# Fitting a minibinder to DNA polymerase III subunit epsilon

How can a small helical protein grip a surface that mixes oily side chains, charged groups and exposed loop backbone? Covering the oily parts is favorable, but polar groups that lose their water need new partners. This is the problem posed by the epsilon subunit of DNA polymerase III from Dinghuibacter silviterrae.

Target sequence: MLFIDTEATGLPLNWELPYSTPGNWPHAIQVSWLVYSREGVKIKEEDHYIHEPGITISPDAARIHRLRRDFLQINGKRRASVLQLLEADLARYEPLLVGHFLNLDLHVLRAEYFREGMSDPTRQLPTYCTMLGSKHLQPNPSLRYLKLGDLCETLFGRAQQHPHDAYWDARTTADCYFELERRGQIQTL

Starting binder, 65 residues: RRREHEETLERYRARFEEVFGEHGLDPESKEALFENLEGMTVAQMRTQVDLLFIYFHLRFDVDFE

Folding the sequences together gives this model.
Amino acid sequence: MLFIDTEATGLPLNWELPYSTPGNWPHAIQVSWLVYSREGVKIKEEDHYIHEPGITISPDAARIHRLRRDFLQINGKRRASVLQLLEADLARYEPLLVGHFLNLDLHVLRAEYFREGMSDPTRQLPTYCTMLGSKHLQPNPSLRYLKLGDLCETLFGRAQQHPHDAYWDARTTADCYFELERRGQIQTL
Amino acid sequence: RRREHEETLERYRARFEEVFGEHGLDPESKEALFENLEGMTVAQMRTQVDLLFIYFHLRFDVDFE
Repeated sequence: MLFIDTEATGLPLNWELPYSTPGNWPHAIQVSWLVYSREGVKIKEEDHYIHEPGITISPDAARIHRLRRDFLQINGKRRASVLQLLEADLARYEPLLVGHFLNLDLHVLRAEYFREGMSDPTRQLPTYCTMLGSKHLQPNPSLRYLKLGDLCETLFGRAQQHPHDAYWDARTTADCYFELERRGQIQTL
Repeated sequence: RRREHEETLERYRARFEEVFGEHGLDPESKEALFENLEGMTVAQMRTQVDLLFIYFHLRFDVDFE
């Protein structure tokens, strides 16, 4: 199993447009993934920052993840390098891909694979979204989905650590997934 | 209908003004989003706005009623 989260430069403006559309799809600036066995044993962790020249982070995104241009310039890798590392692990483990609002992360990553001229390594893999899979735990019928932090609090009675960091969000998603599975609330067909 | 389209845009603009004004978020991004919505059918607009509200709910810790 592979639990994945991204932080990006902004939001997609139109989710129906192709990845070739200029200015529509954000760029990934942090990509984190954790590989687990089906039994819940952690196999590996990957936490990578991306720096590419000319990338601009929107004020809204910067407010959330607090990743600054100077930090990324020092700590970031080239985009292609990070995408190759992820591609290698996806090929090796052939995992179930899991995320909280996973569709966002998949679009962000697929846009980056497109920009690098790489094939999309996620296309044929099975997926599970903890946001969609926890809808039944939302106590307020006016709210459709639980935030990751609210799901964590609902399942464990504790606050999420370091919210809006891709590594900690991926860890929290994994904790939530295995607890939902323990409760018999995962329908993996 | 053109009237349904205009009413839908007005409703979504009011909701975004409430969210962005309360949290002091970027008006340029808001206007870009609305420019995209104006070119959509009502059905497309509902889908796009749903995805945007999910994004803001999860990322900005903002509750939508």

Nothing here is measured in a laboratory: all structures and effects on binding are computed. The starting binder has no reliably modelled position on the target. Each step makes replacements in the best design so far and is compared with it.

## Asparagine in place of Met40, isoleucine in place of Leu51

What follows from a polar residue in a binder loop and a differently branched one in helix 3?

Predicted binding is weaker, so the starting design stays. Neither version docks convincingly, leaving no contacts to explain the difference.

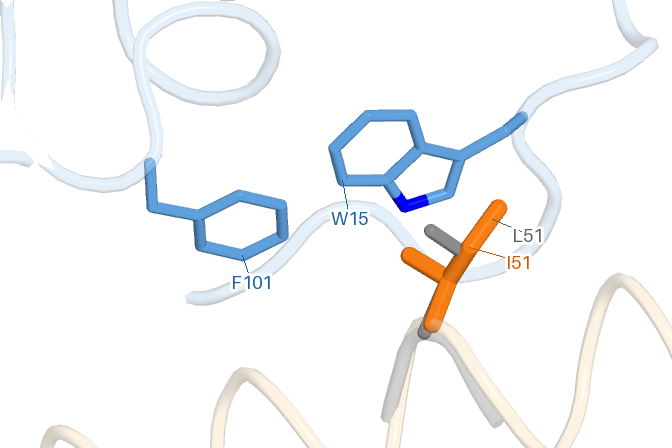
Isoleucine in place of binder Leu51 near target Trp15 and Phe101, with the old side chain gray, the new one orange and target residues blue. Dashes in these pictures mark polar contacts in a single prediction; some don't hold up in repeat predictions, and the text doesn't count them.

## Phenylalanine in place of Tyr55

How much does one hydroxyl group on the binder's helix 3 matter?

Predicted binding is far stronger, and this becomes the best design so far. The binder now has a well-defined position, with Phe55 against the target's Leu11, Pro12 and Leu104. These nonpolar side chains suit a plain aromatic ring and probably leave tyrosine's hydroxyl without a hydrogen-bond partner.

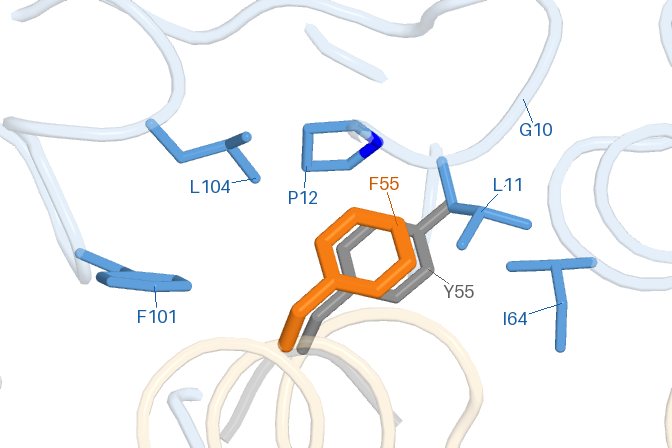
Phenylalanine in place of binder Tyr55, with target Leu11, Pro12 and Leu104.

## Methionine in place of Ala32, asparagine in place of Arg59

What if the binder gains bulk in helix 2 and gives up a charge in helix 3?

The predicted effect is strongly negative, and both replacements are dropped. Ala32 had rested on target Leu13, while Arg59 lay against target Leu104 and formed a salt bridge with Asp105. Now no dependable complex emerges. Methionine may crowd the interface, and asparagine lacks arginine's reach and charge; either could be responsible.

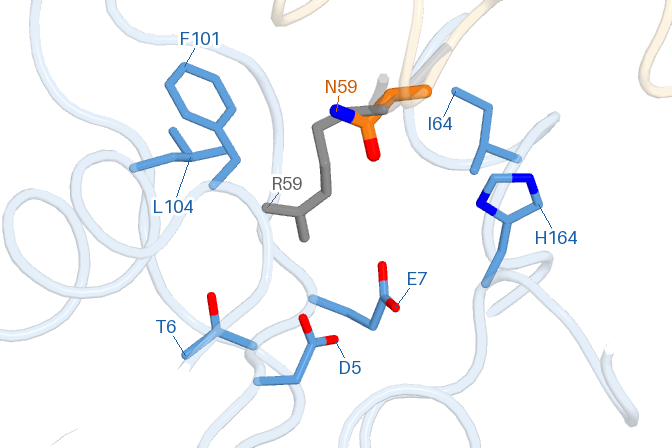
Asparagine in place of binder Arg59, with target Asp5, Glu7 and Leu104.

## Glutamine in place of Met40, lysine in place of Phe60

How does the binder fare with polar side chains at these loop and helix 3 positions?

It is expected to be a much weaker binder, so neither is kept. Met40 had touched target Asn14, and Phe60 had covered target Asp60, Ala61 and Ile64. The binder's placement becomes uncertain. Lysine might seem a good partner for the aspartate, but it plausibly makes a poor substitute for a broad ring, though glutamine may also contribute.

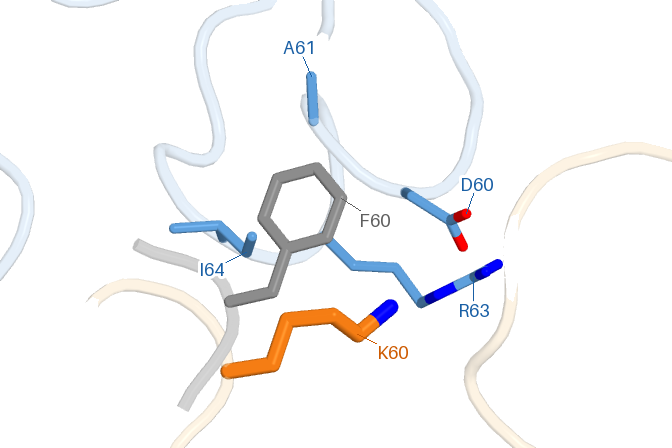
Lysine in place of binder Phe60, with target Asp60, Ala61 and Ile64.

## Asparagine in place of Gly24, tryptophan in place of Phe55

What comes of enlarging a binder loop residue and a helix 3 ring?

Predicted binding is much weaker, and the pair is discarded. Gly24 had only grazed target Asp60, whereas Phe55 sat against target Leu11, Pro12 and Leu104. The new design finds no clear seat. Tryptophan may be too large there, although losing glycine's flexibility could also disturb the loop.

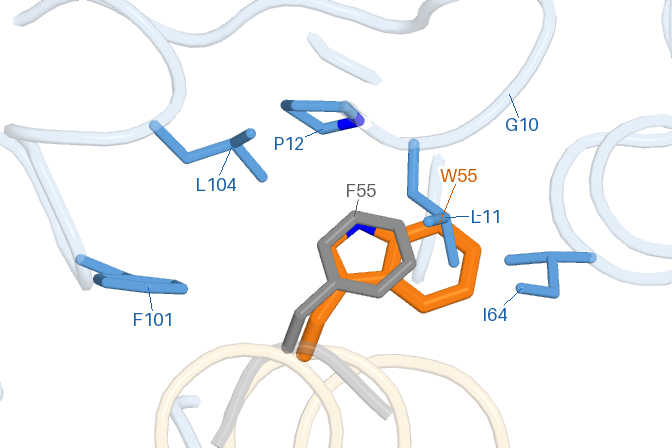
Tryptophan in place of binder Phe55, with target Leu11, Pro12 and Leu104.

## Glycine in place of Ala14, glutamine in place of Leu58

What happens when the binder's helix 1 loses a methyl group and helix 3 gains an amide?

The predicted effect is positive, and both replacements are carried forward. Binder position 14 makes no lasting target contact either way. Gln58 keeps leucine's packing against target Phe101, Met131 and Lys147, and adds hydrogen bonds to His100 and the backbone of Leu146. That makes glutamine the likelier contributor, though it is not tested alone.

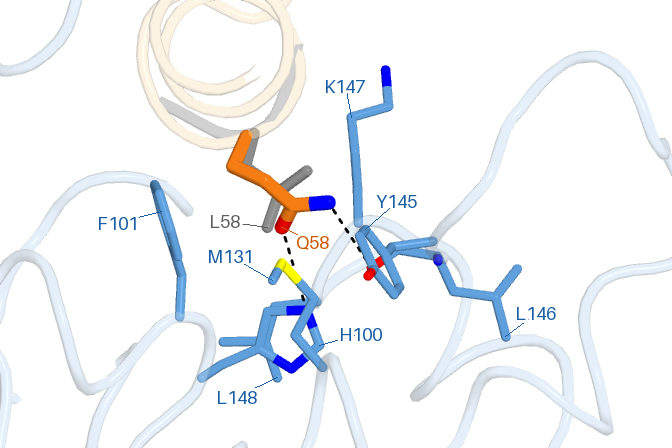
Glutamine in place of binder Leu58, with target His100, Phe101, Met131, Leu146 and Lys147.

## Threonine in place of Gln48, tyrosine in place of Phe55

How does the binder respond to two hydroxyl-bearing residues in helix 3?

Predicted binding is far weaker, and the best design so far stands. Gln48 had packed against target Asn14 and Trp15, hydrogen bonding to Asn14 and the Trp15 backbone. With it gone and a hydroxyl back on ring 55, the docking is again unreliable. This echoes the earlier tyrosine designs, but this step cannot apportion the loss.

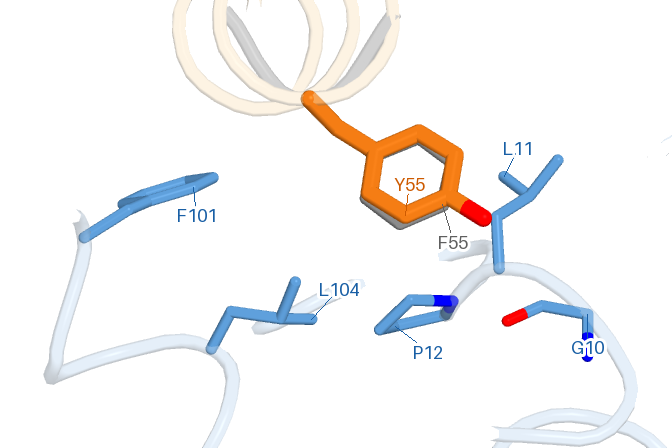
Tyrosine in place of binder Phe55, with target Leu11, Pro12 and Leu104.

## Serine in place of Thr47, lysine in place of Arg59

What do two conservative replacements in the binder's helix 3 do?

Predicted binding is essentially unchanged, and they are not adopted. Either residue at 47 just brushes target Glu16. Lys59 still lies against target Leu104, but lacks arginine's salt bridges to Asp5 and Asp105 and its hydrogen bond to the His100 backbone. A long, positive side chain may matter more than those particular bonds.

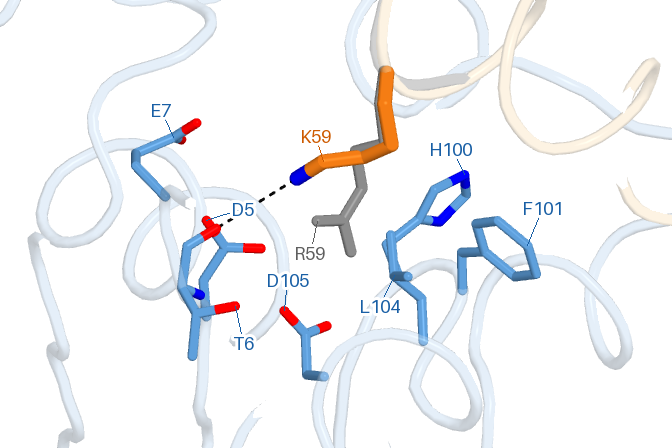
Lysine in place of binder Arg59, with target Asp5, His100, Leu104 and Asp105.

## Threonine in place of Gln48

What does this replacement in the binder's helix 3 do by itself?

The predicted effect is negative, so glutamine stays. Threonine only skims target Leu13 and Asn14, losing the hydrogen bonds to Asn14 and the Trp15 backbone. Its short, branched side chain probably cannot reach them. The loss is smaller than when Tyr55 accompanied it, which implicates that tyrosine too.

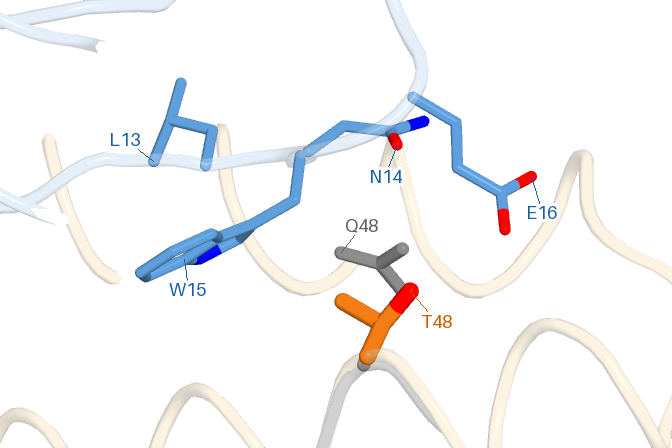
Threonine in place of binder Gln48, with target Leu13, Asn14 and Trp15.

## Glutamate in place of Asp50, threonine in place of Leu52

What if the binder's helix 3 carries a longer acid and trades a leucine for something smaller and polar?

This design is expected to be a stronger binder and becomes the best design so far. Glu50 preserves the salt bridge to target Arg144. Leu52 had lightly touched target Leu11 and Pro12; Thr52 lightly touches Trp15 instead. Elsewhere, binder Gln44 gains a hydrogen bond to target Glu16. These modest shifts single out neither replacement.

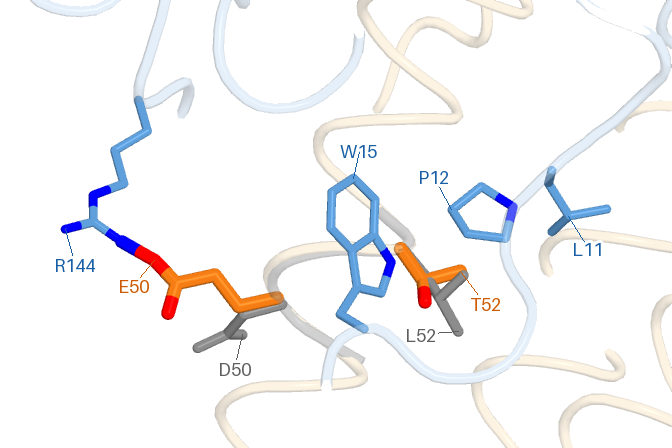
Glutamate and threonine in place of binder Asp50 and Leu52, with target Leu11, Pro12, Trp15 and Arg144.

## Tryptophan in place of Gln48, methionine in place of Phe64

What is the effect of adding a large ring to the binder's helix 3 while removing one from its tail?

Predicted binding is much weaker, and neither is retained. Trp48 hydrogen bonds to the target's Leu13 backbone but gives up glutamine's hold on Asn14 and Trp15. Binder position 64 stays marginal, beside target Leu143. Despite some new contacts, binder Leu25 and Asp26 lose target Asp60, and Ala32 loses target Leu13, suggesting that the bulky ring shifts the binder.

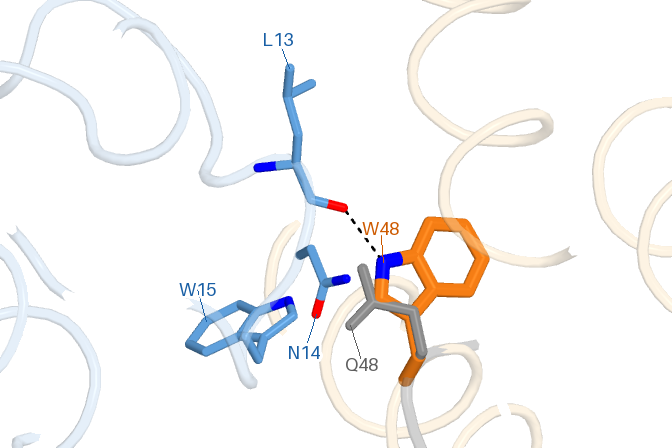
Tryptophan in place of binder Gln48, with target Leu13, Asn14 and Trp15.

## Leucine in place of Gln58, glutamine in place of Phe64

What happens with leucine back in the binder's helix 3 and an amide in its tail?

The predicted effect is strongly negative, so both are set aside. No trustworthy complex remains. Leucine cannot make glutamine's hydrogen bonds to target His100 and the Leu146 backbone. Yet earlier Leu58 designs did dock, so losing Phe64 may matter too, despite its faint contact with target Leu143.

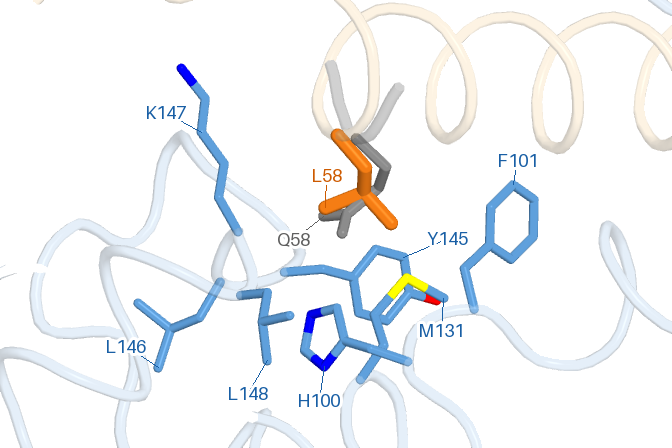
Leucine in place of binder Gln58, with target His100, Phe101 and Leu146.

## Lysine in place of Glu50, serine in place of Asp61

How does the binder fare without these acids in helix 3 and the following loop?

It is expected to be a far weaker binder, and the acids stay. Glu50 had paired with target Arg144, and Asp61 with target Lys147. Lys50 makes no steady contact, Ser61 scarcely reaches Lys147, and binder Gln44 loses its bond to target Glu16. Lost charge complementarity is the likely cause, though each salt bridge's share is unknown.

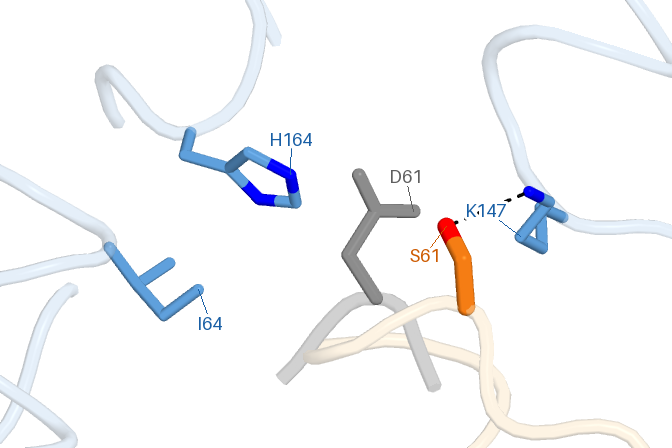
Serine in place of binder Asp61, with target Ile64, Lys147 and His164.

## Histidine in place of Arg59, aspartate in place of Phe64

What results from an imidazole ring in the binder's helix 3 and an extra acid in its tail?

Predicted binding is far weaker, and the pair is dropped. Arg59 had reached target Glu7, Asp105, Leu104 and the Thr6 backbone; the shorter, mostly neutral histidine rests on target Ile64 instead. Binder contacts with target Pro12 and Leu13 also lapse, and binder Asp26 nears the like-charged target Asp60. Histidine is a plausible cause, but Asp64, still only grazing target Leu143, cannot be excluded.

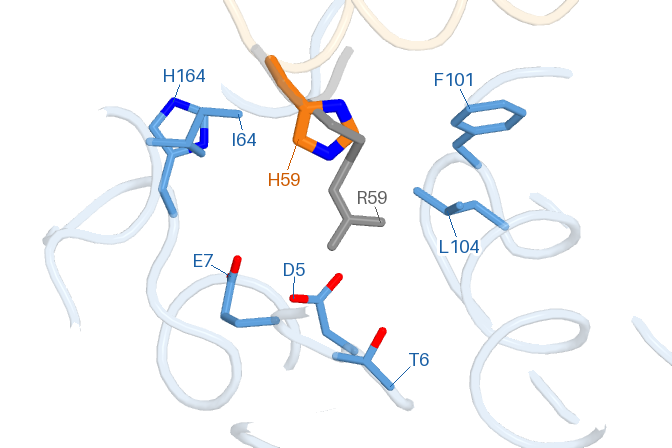
Histidine in place of binder Arg59, with target Thr6, Glu7, Ile64 and Leu104.

## Glutamine in place of His23, isoleucine in place of Leu33

What do an amide in the binder's helix 1 and a leucine isomer in helix 2 bring?

The predicted effect is negative, leaving the best design so far unchanged. Neither residue at binder position 23 steadily contacts the target. Leu33 had packed against target Leu11 and Leu13, which isoleucine only brushes. Branching nearer the backbone may spoil that fit.

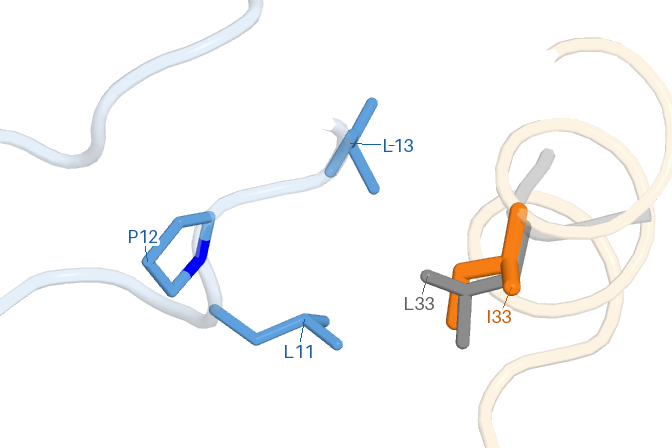
Isoleucine in place of binder Leu33, with target Leu11, Pro12 and Leu13.

## Phenylalanine in place of Leu33

How does an aromatic ring do at the same position in the binder's helix 2?

Predicted binding is weaker, so leucine remains. Phenylalanine loses target Leu11 and keeps only a light touch on Leu13. Since both alternatives are also hydrophobic, shape seems to matter here as well as oiliness.

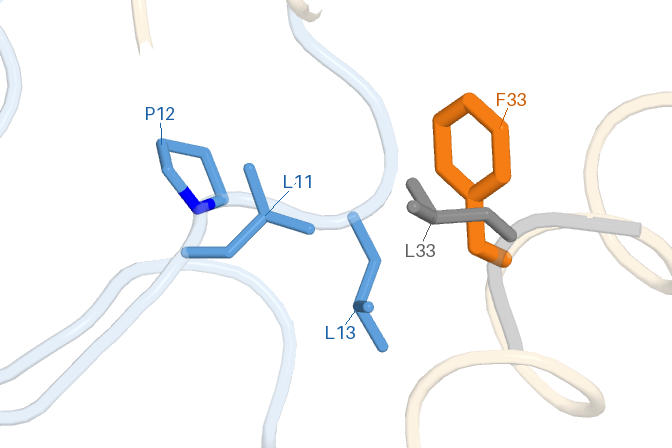
Phenylalanine in place of binder Leu33, with target Leu11, Pro12 and Leu13.

## Asparagine in place of Gln48, tyrosine in place of Phe60

What if the binder's helix 3 has a shorter amide and a hydroxyl on ring 60?

Predicted binding is stronger, and both replacements are kept. Asn48 retains the packing on target Asn14 and Trp15 and the bond to the Trp15 backbone, and takes over hydrogen bonding to Glu16 from binder Gln44. Tyr60 covers target Asp60 and Ala61 as phenylalanine did. Binder Asp26, Met40 and Thr52 gain contacts with target Pro59, Asn14 and Trp15, respectively. The amide appears to fit this polar loop well, but neither replacement is isolated.

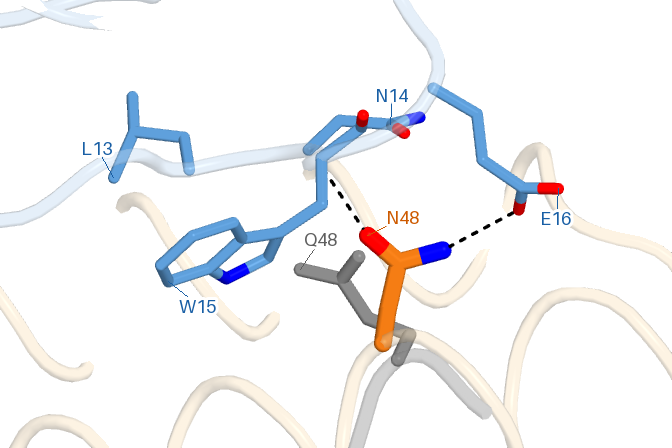
Asparagine in place of binder Gln48, with target Asn14, Trp15 and Glu16.

## What this target wants from a binder

The best design overall carries Gly14, Asn48, Glu50, Thr52, Phe55, Gln58 and Tyr60. It has a confidently modelled interface and is expected to be a far stronger binder than the start.

Final sequence: RRREHEETLERYRGRFEEVFGEHGLDPESKEALFENLEGMTVAQMRTNVELTFIFFHQRYDVDFE

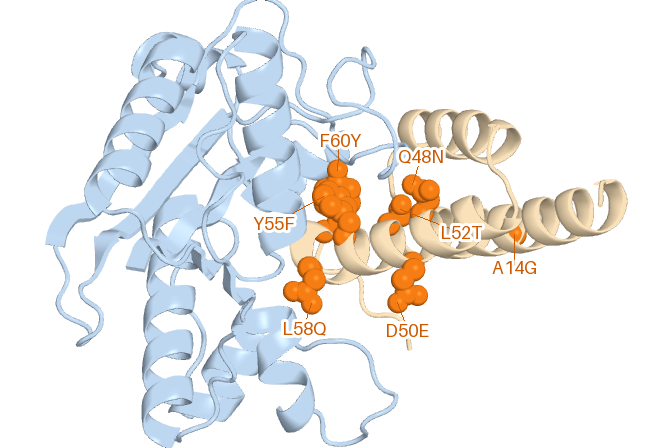
The final complex, with the target pale blue, the binder pale orange and side chains that differ from the start as orange spheres.

The predictions favor an interface carried mainly by the binder's helix 3. The clearest preference is phenylalanine at 55, against target Leu11, Pro12, Trp15, Phe101 and Leu104. From helix 2, Leu33 and a small Ala32 cover target Leu13.

Around these nonpolar contacts, the favored designs have amides at 48, for the target's Asn14 to Glu16 loop, and at 58, for His100 and the Leu146 backbone. They keep a long, positive residue at 59 near target Asp5 and Asp105, an aromatic ring at 60, and acids at 50 and 61 on the side of target Arg144 and Lys147. Much of this evidence comes from paired replacements.

The predictions argue most directly against tyrosine at binder position 55, threonine at 48 and phenylalanine at 33. Less certainly, they also disfavor tryptophan at 48 or 55, isoleucine at 33, short neutral residues at 59, and giving up the acids at 50 and 61 or the ring at 64.